# Tuning an antibody against ribosomal protein eL31

Let's begin with the surface the antibody covered: a mostly helical patch, rich in arginine and lysine, with exposed tyrosines and a tryptophan. It belonged to our target, large ribosomal subunit protein eL31 from the TACK group of archaea.

Target sequence: MEERLLVIPLKRAYYYTRWRRVEKAVKLLKEKVAKHMKAKEVKLSTAVNEALWSRGAQKPPRRLEVKAVKDEDGVVWVRLQSEETS

Starting antibody Fv: VH: QVQLVQSGAEVKKPGSSVKVSCKASGGTSSDVEYSWVRQAPGQGLEWMGGITPIYGRTNYAQKFQGRVTITADESTSTAYMELSSLRSEDTAVYYCARFEVDFDSDDEDESPVKLIWGQGTTVTVSS VL: QSALTQPASVSASPGQSITISCTGTSSDFRDDYLVSWYQQHPGKAPKLLIFDVNLRPSGVSHRFSGSKSGNTASLTISGLQAEDEADYYCSSGEGIMNLVFGTGTKVTVL

A model of the two together, with the target as the first chain:
């Protein structure tokens, strides 16, 4: 199991029109994490998805602090660093 | 690199329509946006509208709503702008611009955007 | 929608620095809008000079810099050269959609 704390900038999602921003933010987050972790696949926790969509489709967060955990199959799960795991 | 080539100059009578084409060559991305911007003689730049071809979704400036139609043909990498009910105030150079973002770039010292302009198409409306 | 306000003209001698202002309302400069600058030589298409306030595209000289404070964006040209004589436009909007352009500034190199 490999685990990393990452800060992923998402500002480039704002370079598109408002209705496309969250889809671009999701894509950007997955691509950056996949590259950093050398992942076969990246999956987002419910909390990450809720954070990306929390202000509707037009205002994703400009950066996201995440914890990425790669399993032995090369699948990376992405959770918020602020996410409670108790 | 990508180049945009626009259709040739046009002379039109008031009340008619004009359709200007903008063909992209050398590009490989389908996830792009096009805008149309015009410039009357001696005047500034004026945004008319744009299109996201992969979704077929358009945005129009309020001033041109109802007179402008922007379309795209992905198979030929060509965007079109049609302006109807022409009047002398529509005499201008019409530009297309193509925009894309490189999400794969990790070079933080360089802008990840590519924005290119066509050469412009002069449309003259006279009676 | 009203154009963003720019000075009509600015002039200076070679080697000097100039600053071009671009002013709008708070709705013109919402925090999710992008401010850009374009250079246009006579008879030519505009060229992107600065993207998102202060980012330079590849191939744009470091003599060009941008900033923004409140409802005013600024383009600074340092070390003015004859080739910088052109019209300059700011814009604000969503990427290249829903743009409002500035009124334009003619830069003259004395």
């Amino acid at each position: 199991m490999e685990e990393r704390l990452l800060v992923i900038p998402l500002k480039r999602a704002y370079y598109y029109t408002r209705w496309r921003r969250v889809e671009k933010a999701v894509k950007l987050l997955k691509e950056k994490v996949a590259k950093h972790m050398k992942a076969k696949e990246v999956k987002l926790s419910t909390a990450v998805n809720e954070a990306l969509w929390s202000r509707g489709a037009q205002k994703p967060p400009r950066r996201l602090e995440v914890k990425a955990v790669k399993d032995e199959d090369g699948v990376v799960w992405v959770r918020l660093q602020s996410e409670e795991t108790s | 690199q990508v180049q945009l080539v626009q259709s040739g100059a046009e002379v039109k009578k008031p009340g008619s329509s004009v359709k200007v084409s903008c063909k992209a060559s050398g590009g490989t991305s389908s996830d792009v946006e096009y805008s149309w911007v015009r410039q009357a003689p001696g005047q500034g730049l004026e945004w008319m509208g744009g299109i996201t071809p992969i979704y077929g979704r358009t945005n129009y400036a309020q001033k041109f709503q109802g007179r402008v139609t922007i379309t795209a043909d992905e198979s030929t990498s060509t965007a079109y702008m049609e302006l109807s009910s022409l009047r002398s105030e529509d005499t201008a150079v019409y530009y297309c611009a193509r925009f894309e973002v490189d999400f794969d770039s990790d070079d933080e010292d360089e802008s990840p955007v590519k924005l290119i302009w066509g050469q412009g198409t002069t449309v003259t409306v006279s009676s | 929608q009203s154009a963003l306000t720019q000075p009509a003209s600015v002039s200076a001698s070679p080697g000097q620095s100039i600053t071009i202002s671009c002013t709008g309302t708070s709705s013109d400069f919402r925090d999710d809008y992008l401010v850009s600058w374009y250079q246009q030589h006579p008879g030519k298409a505009p060229k992107l000079l600065i993207f998102d306030v202060n980012l330079r595209p590849s191939g744009v000289s470091h003599r060009f810099s941008g900033s923004k404070s409140g409802n005013t964006a600024s383009l600074t040209i340092s070390g003015l050269q004859a080739e910088d004589e052109a019209d300059y436009y700011c814009s604000s909007g969503e990427g290249i959609m829903n743009l409002v352009f500035g009124t334009g500034t003619k830069v003259t190199v004395l």

Every structure and every effect on binding that I describe was computed, and none was measured. Numbering runs sequentially along each chain, without an antibody numbering scheme. At each step, a script made mutations in the best design so far, which I'll call the template.

## 1. Heavy-chain p.Thr52Val and p.Asp104Thr

Together, heavy-chain p.Thr52Val and p.Asp104Thr were predicted to stabilize the complex, and both entered the template. In CDR-H2, valine rested against target Trp19 and Arg20, as threonine had. In CDR-H3, aspartate had sat near the similarly charged target Glu31, whereas neutral threonine only grazed Glu31 and Lys35. Relief of repulsion plausibly helped, but neither mutation was tested alone.

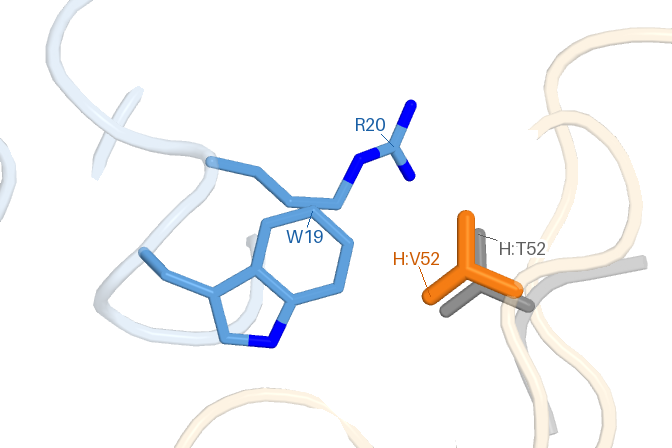
Heavy-chain p.Thr52Val beside target Trp19 and Arg20, with the old side chain gray, the new one orange and target residues blue. These views use one predicted model apiece and draw its polar contacts as dashes; the text goes by what most predictions agree on, which may be fewer bonds.

## 2. Heavy-chain p.Arg57Lys

Heavy-chain p.Arg57Lys left predicted binding about the same, so the template stood. Both residues lay against target Trp19, suggesting that either long, positive side chain could serve at this CDR-H2 position.

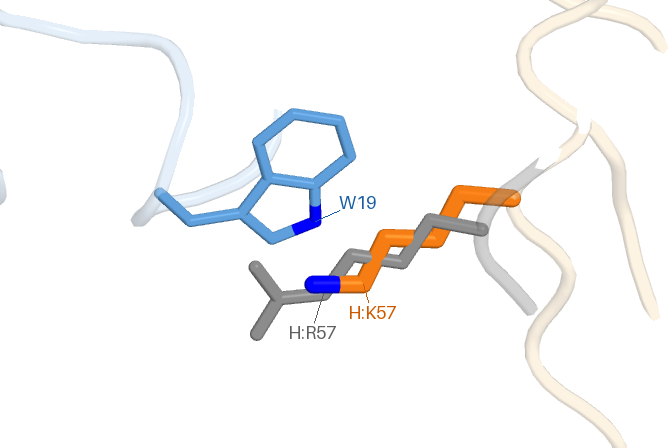
Heavy-chain p.Arg57Lys beside target Trp19.

## 3. Heavy-chain p.Arg57Ile and p.Ser105Trp

With heavy-chain p.Arg57Ile and p.Ser105Trp, the antibody was expected to be a weaker binder and was set aside. Isoleucine preserved the contact with target Trp19. In CDR-H3, tryptophan gave up serine's backbone hydrogen bond to target Arg12 and merely brushed Lys32. Light-chain Asp32 also lost its salt bridge to target Arg18. Either mutation could have been responsible.

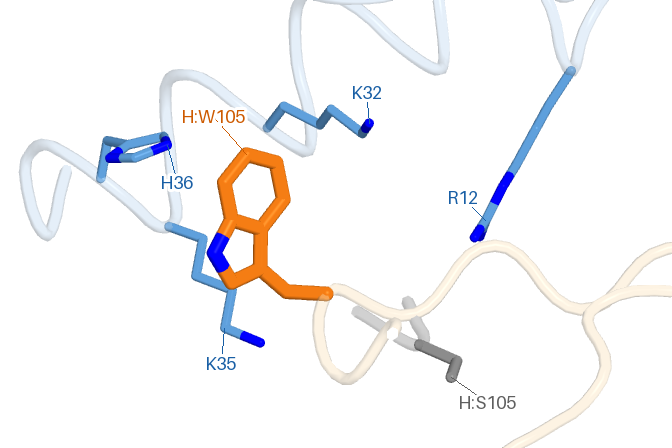
Heavy-chain p.Ser105Trp with target Arg12, Lys32, Lys35 and His36.

## 4. Heavy-chain p.Phe103Asp

Next came heavy-chain p.Phe103Asp, which made little difference to predicted stability and was not kept. This CDR-H3 phenylalanine had nestled among target Arg12, Tyr16, Lys24, Lys27 and Leu28, while aspartate only skimmed Tyr16, Lys27 and Glu31. The contacts did not explain that tolerance, though attraction to the positive surface may have offset the lost packing.

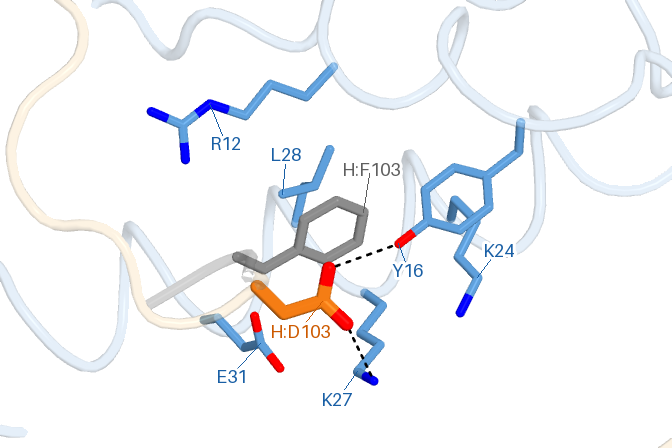
Heavy-chain p.Phe103Asp among target Arg12, Tyr16, Lys24, Lys27, Leu28 and Glu31.

## 5. Heavy-chain p.Ser105Arg

The heavy-chain p.Ser105Arg variant was expected to be neither a stronger nor a weaker binder, leaving the template alone. The backbone hydrogen bond to target Arg12 survived, consistent with a contact that needed no particular side chain.

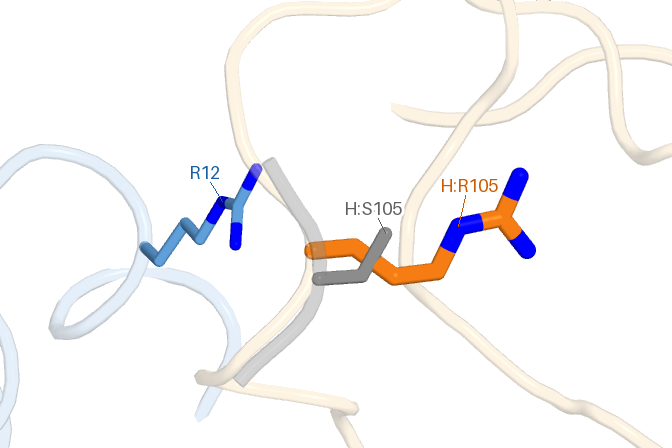
Heavy-chain p.Ser105Arg beside target Arg12.

## 6. Light-chain p.Glu94Ser

Predicted stability held about level with light-chain p.Glu94Ser, and the template kept glutamate. In CDR-L3, serine still hydrogen-bonded to the backbone of target Arg18, but lost the packing against that residue and the hydrogen bond to Thr17. Heavy-chain Glu33 settled against target Thr17, perhaps compensating.

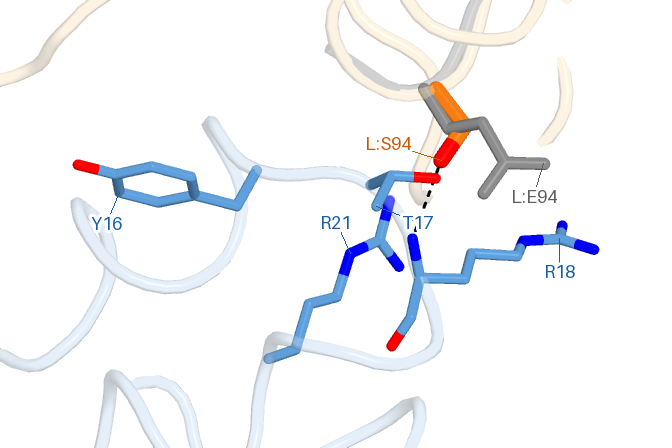
Light-chain p.Glu94Ser with target Tyr16, Thr17, Arg18 and Arg21.

## 7. Heavy-chain p.Asp31Trp and p.Phe99Asn

Heavy-chain p.Asp31Trp and p.Phe99Asn were jointly predicted to destabilize the complex and were dropped. In CDR-H1, tryptophan traded salt bridges with target Arg20 and Lys24 for packing against Tyr16 and Lys24. In CDR-H3, asparagine replaced packing against target Tyr15 with a hydrogen bond to its backbone. Heavy-chain Glu33 also lost its salt bridge to target Arg20, and heavy-chain Val52 changed partners. I would suspect the lost charge pairs and shifted fit, without singling out either mutation.

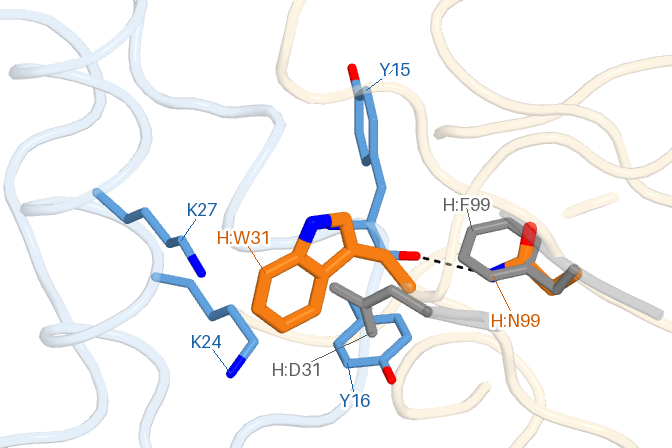
Heavy-chain p.Asp31Trp and p.Phe99Asn near target Tyr15, Tyr16, Lys24 and Lys27, with the old binder overlaid on the new pose.

## 8. Heavy-chain p.Ser105Asp

Heavy-chain p.Ser105Asp brought no appreciable change in expected binding, so serine stayed. The backbone hydrogen bond to target Arg12 persisted. Since arginine had behaved alike, charge seemed to matter little here.

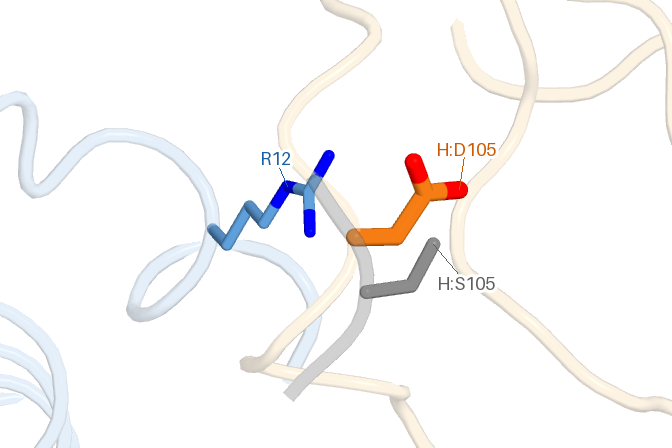
Heavy-chain p.Ser105Asp beside target Arg12.

## 9. Heavy-chain p.Phe99Tyr

The antibody carrying heavy-chain p.Phe99Tyr was expected to be a stronger binder and became the template. Tyrosine kept the ring against target Tyr15 and added a hydrogen bond to its backbone. Light-chain Asp52 gained a hydrogen bond to the same target residue, although heavy-chain Val113 lost touch with it. The added hydroxyl probably supplied a polar contact that phenylalanine could not.

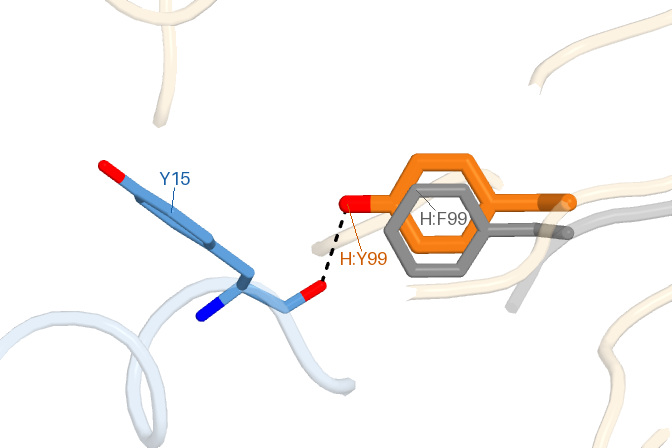
Heavy-chain p.Phe99Tyr beside target Tyr15.

## 10. Heavy-chain p.Tyr99Leu and light-chain p.Tyr33Trp

Combining heavy-chain p.Tyr99Leu with light-chain p.Tyr33Trp was predicted to destabilize the complex, so neither went forward. Leucine leaned on target Tyr16, abandoning both the packing and the hydrogen bond at Tyr15, and light-chain Asp52 lost its hydrogen bond there too. In CDR-L1, tyrosine had grazed target Arg18, while tryptophan found no lasting partner. A looser hold on target Tyr15 was a plausible cause, though the mutations were not separated.

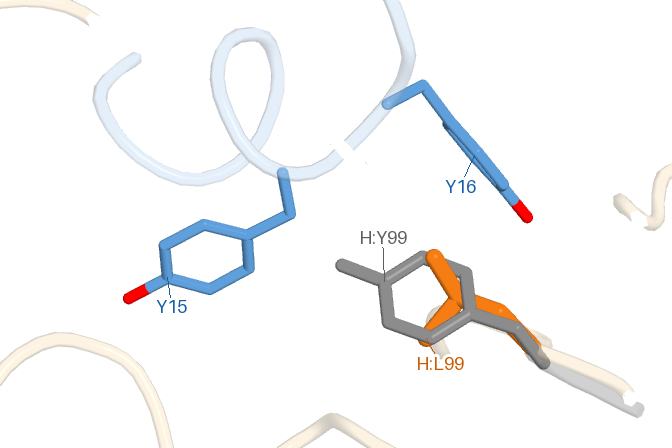
Heavy-chain p.Tyr99Leu with target Tyr15 and Tyr16.

## 11. Heavy-chain p.Phe103Val and light-chain p.Asp52Ala

Heavy-chain p.Phe103Val with light-chain p.Asp52Ala gave what was expected to be a weaker binder, and the template stood. Valine touched target Arg12 and Tyr16 but lost phenylalanine's packing against Lys24 and Leu28. In CDR-L2, alanine hardly reached target Tyr15, surrendering aspartate's hydrogen bond there and its salt bridge to Lys11. Both side chains shrank, and either loss might have mattered.

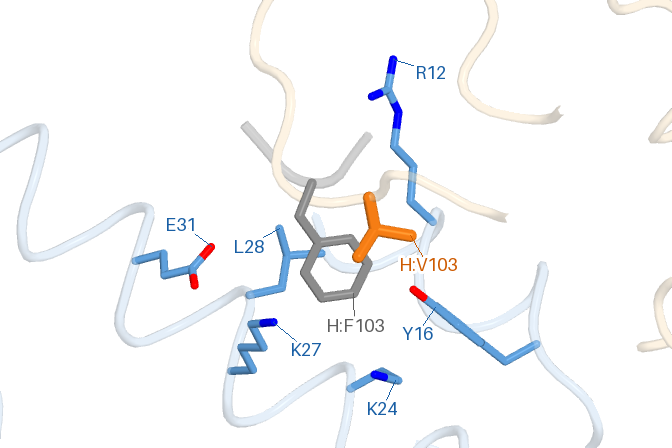
Heavy-chain p.Phe103Val among target Arg12, Tyr16, Lys24, Lys27, Leu28 and Glu31.

## 12. Heavy-chain p.Ser105Tyr

With heavy-chain p.Ser105Tyr, the complex was predicted to be about as stable as before, and serine remained. Tyrosine made no persistent target contact, so the backbone hydrogen bond to target Arg12 appeared dispensable. So did the salt bridge from light-chain Asp32 to target Arg18, which also vanished. Those same losses were therefore unlikely to explain step 3 by themselves.

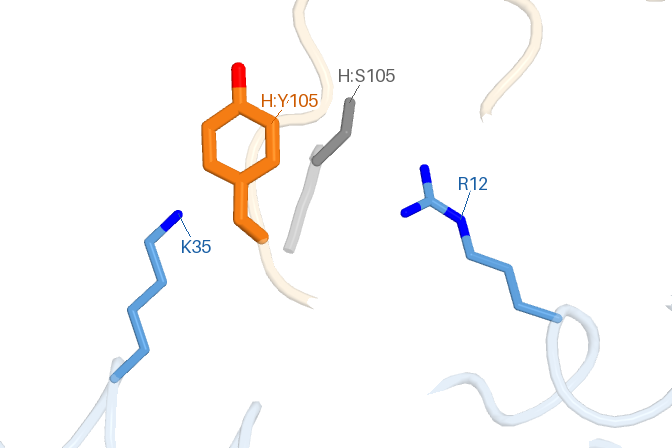
Heavy-chain p.Ser105Tyr with target Arg12 and Lys35.

## 13. Heavy-chain p.Phe103Leu

Heavy-chain p.Phe103Leu was predicted to stabilize the complex and joined the template. Leucine kept target Tyr16 and Leu28 as partners and exchanged Lys24 for Arg12 and Lys27. Nearby, heavy-chain Thr104 settled against target Glu31, and heavy-chain Ser105 gained a hydrogen bond to target Arg12. Recall that aspartate had matched phenylalanine here, so the gain probably reflected shape and loop fit more than hydrophobicity alone.

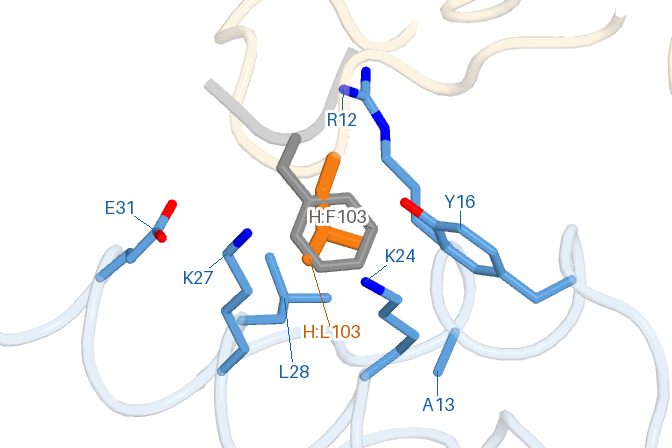
Heavy-chain p.Phe103Leu among target Arg12, Tyr16, Lys24, Lys27, Leu28 and Glu31.

## 14. Heavy-chain p.Glu108Val and p.Pro112Val

Expected binding scarcely moved with heavy-chain p.Glu108Val and p.Pro112Val, and neither was retained. Each CDR-H3 valine behaved like its predecessor: position 108 brushed target Arg12, and position 112 rested on Arg12 and Tyr15. Extra contacts elsewhere, including a salt bridge from heavy-chain Asp109 to target Arg12, brought no evident benefit.

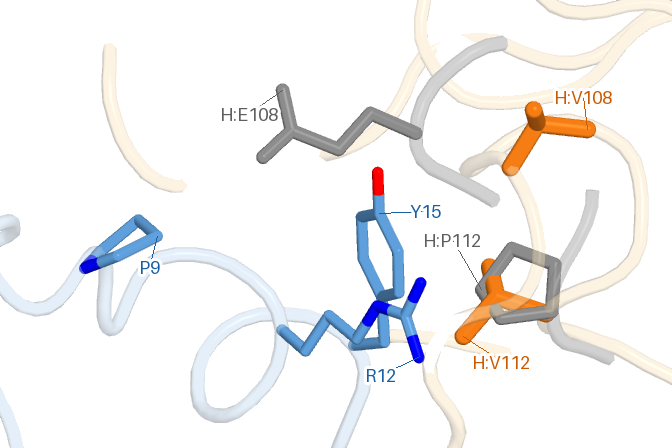
Heavy-chain p.Pro112Val and p.Glu108Val with target Pro9, Arg12 and Tyr15.

## 15. Heavy-chain p.Glu33Gly

The heavy-chain p.Glu33Gly variant was expected to be a far weaker binder and was discarded. This CDR-H1 glutamate had hydrogen-bonded to the backbone of target Thr17, whereas glycine held no steady contact. Hydrogen bonds from light-chain Glu94 to target Thr17 and from heavy-chain Ser105 to target Arg12 went too. Removing an acid from beside this positive surface, and perhaps loosening the loop, could have accounted for the large effect.

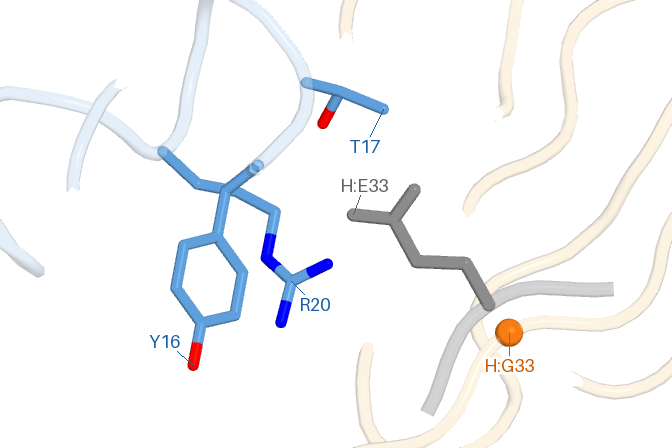
Heavy-chain p.Glu33Gly with target Tyr16, Thr17 and Arg20.

## 16. Light-chain p.Phe51Met and p.Asp52Arg

As a pair, light-chain p.Phe51Met and p.Asp52Arg were predicted to destabilize the complex and were left behind. Framework position 51 and its CDR-L2 neighbour both still lay against target Tyr15, but arginine lost the hydrogen bond to it and the salt bridge to Lys11. Reversing the charge near a lysine was plausibly costly, although methionine may have contributed.

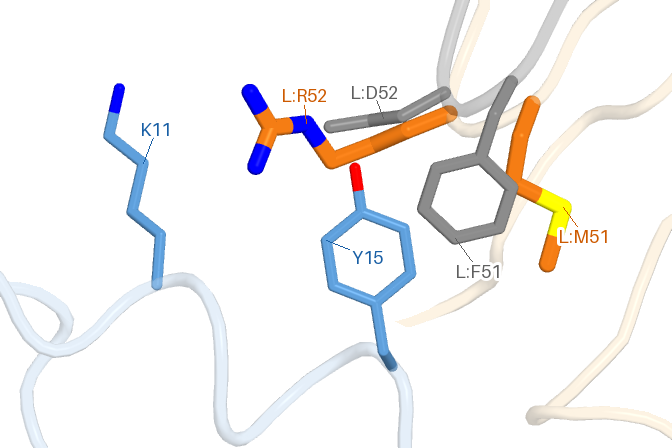
Light-chain p.Asp52Arg and p.Phe51Met with target Lys11 and Tyr15.

## 17. Heavy-chain p.Asp102Lys and light-chain p.Tyr33Phe

With heavy-chain p.Asp102Lys and light-chain p.Tyr33Phe, the antibody was expected to be a stronger binder and became the template. In CDR-H3, lysine kept aspartate's backbone hydrogen bond to target Arg12. Phenylalanine, lacking a hydroxyl, lost tyrosine's hydrogen bond to target Arg18 and only grazed it. Heavy-chain Val113 regained contact with target Tyr15, but other hydrogen bonds to Arg12 disappeared. These contacts did not clearly explain the gain.

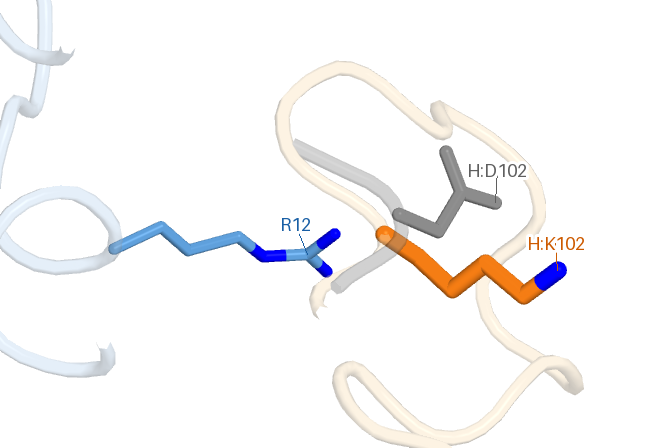
Heavy-chain p.Asp102Lys beside target Arg12.

## The resulting design and its lessons

That template was the best overall, expected to be a far stronger binder than the starting antibody. It carried heavy-chain p.Thr52Val, p.Phe99Tyr, p.Asp102Lys, p.Phe103Leu and p.Asp104Thr, plus light-chain p.Tyr33Phe.

Final sequence: VH: QVQLVQSGAEVKKPGSSVKVSCKASGGTSSDVEYSWVRQAPGQGLEWMGGIVPIYGRTNYAQKFQGRVTITADESTSTAYMELSSLRSEDTAVYYCARYEVKLTSDDEDESPVKLIWGQGTTVTVSS VL: QSALTQPASVSASPGQSITISCTGTSSDFRDDFLVSWYQQHPGKAPKLLIFDVNLRPSGVSHRFSGSKSGNTASLTISGLQAEDEADYYCSSGEGIMNLVFGTGTKVTVL

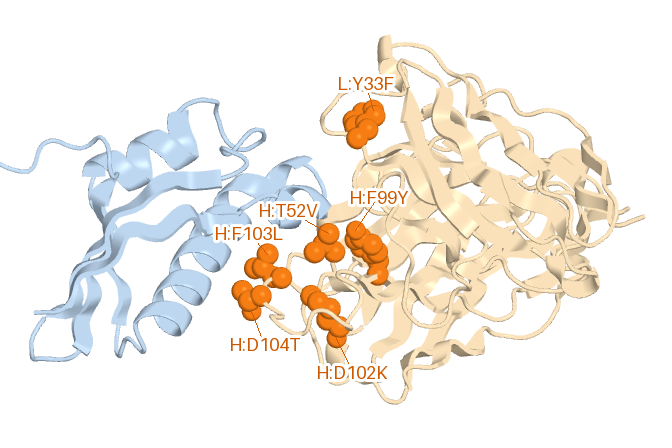
The whole final complex, with the target pale blue, the binder pale orange and side chains that differ from the start as orange spheres.

So what did this target want? The predictions favored tyrosine at heavy-chain 99, bonding to the backbone of target Tyr15, and leucine at heavy-chain 103, fitting against target Tyr16 and Leu28. Each helped on its own. Heavy-chain Val52 with Thr104, and heavy-chain Lys102 with light-chain Phe33, were favored only as pairs.

They also favored keeping acids opposite this positive surface, most clearly heavy-chain Glu33 near target Thr17 and Arg20. Paired mutations suggested the same for heavy-chain Asp31, facing target Arg20 and Lys24, and light-chain Asp52, facing target Lys11 and Tyr15. Heavy-chain 105 accepted either charge, and light-chain 94 accepted serine.

Above all, the predictions argued against stripping heavy-chain Glu33 down to glycine. More tentatively, they argued against placing an acid at heavy-chain 104 beside target Glu31, or giving up the hydrogen bonds around target Tyr15.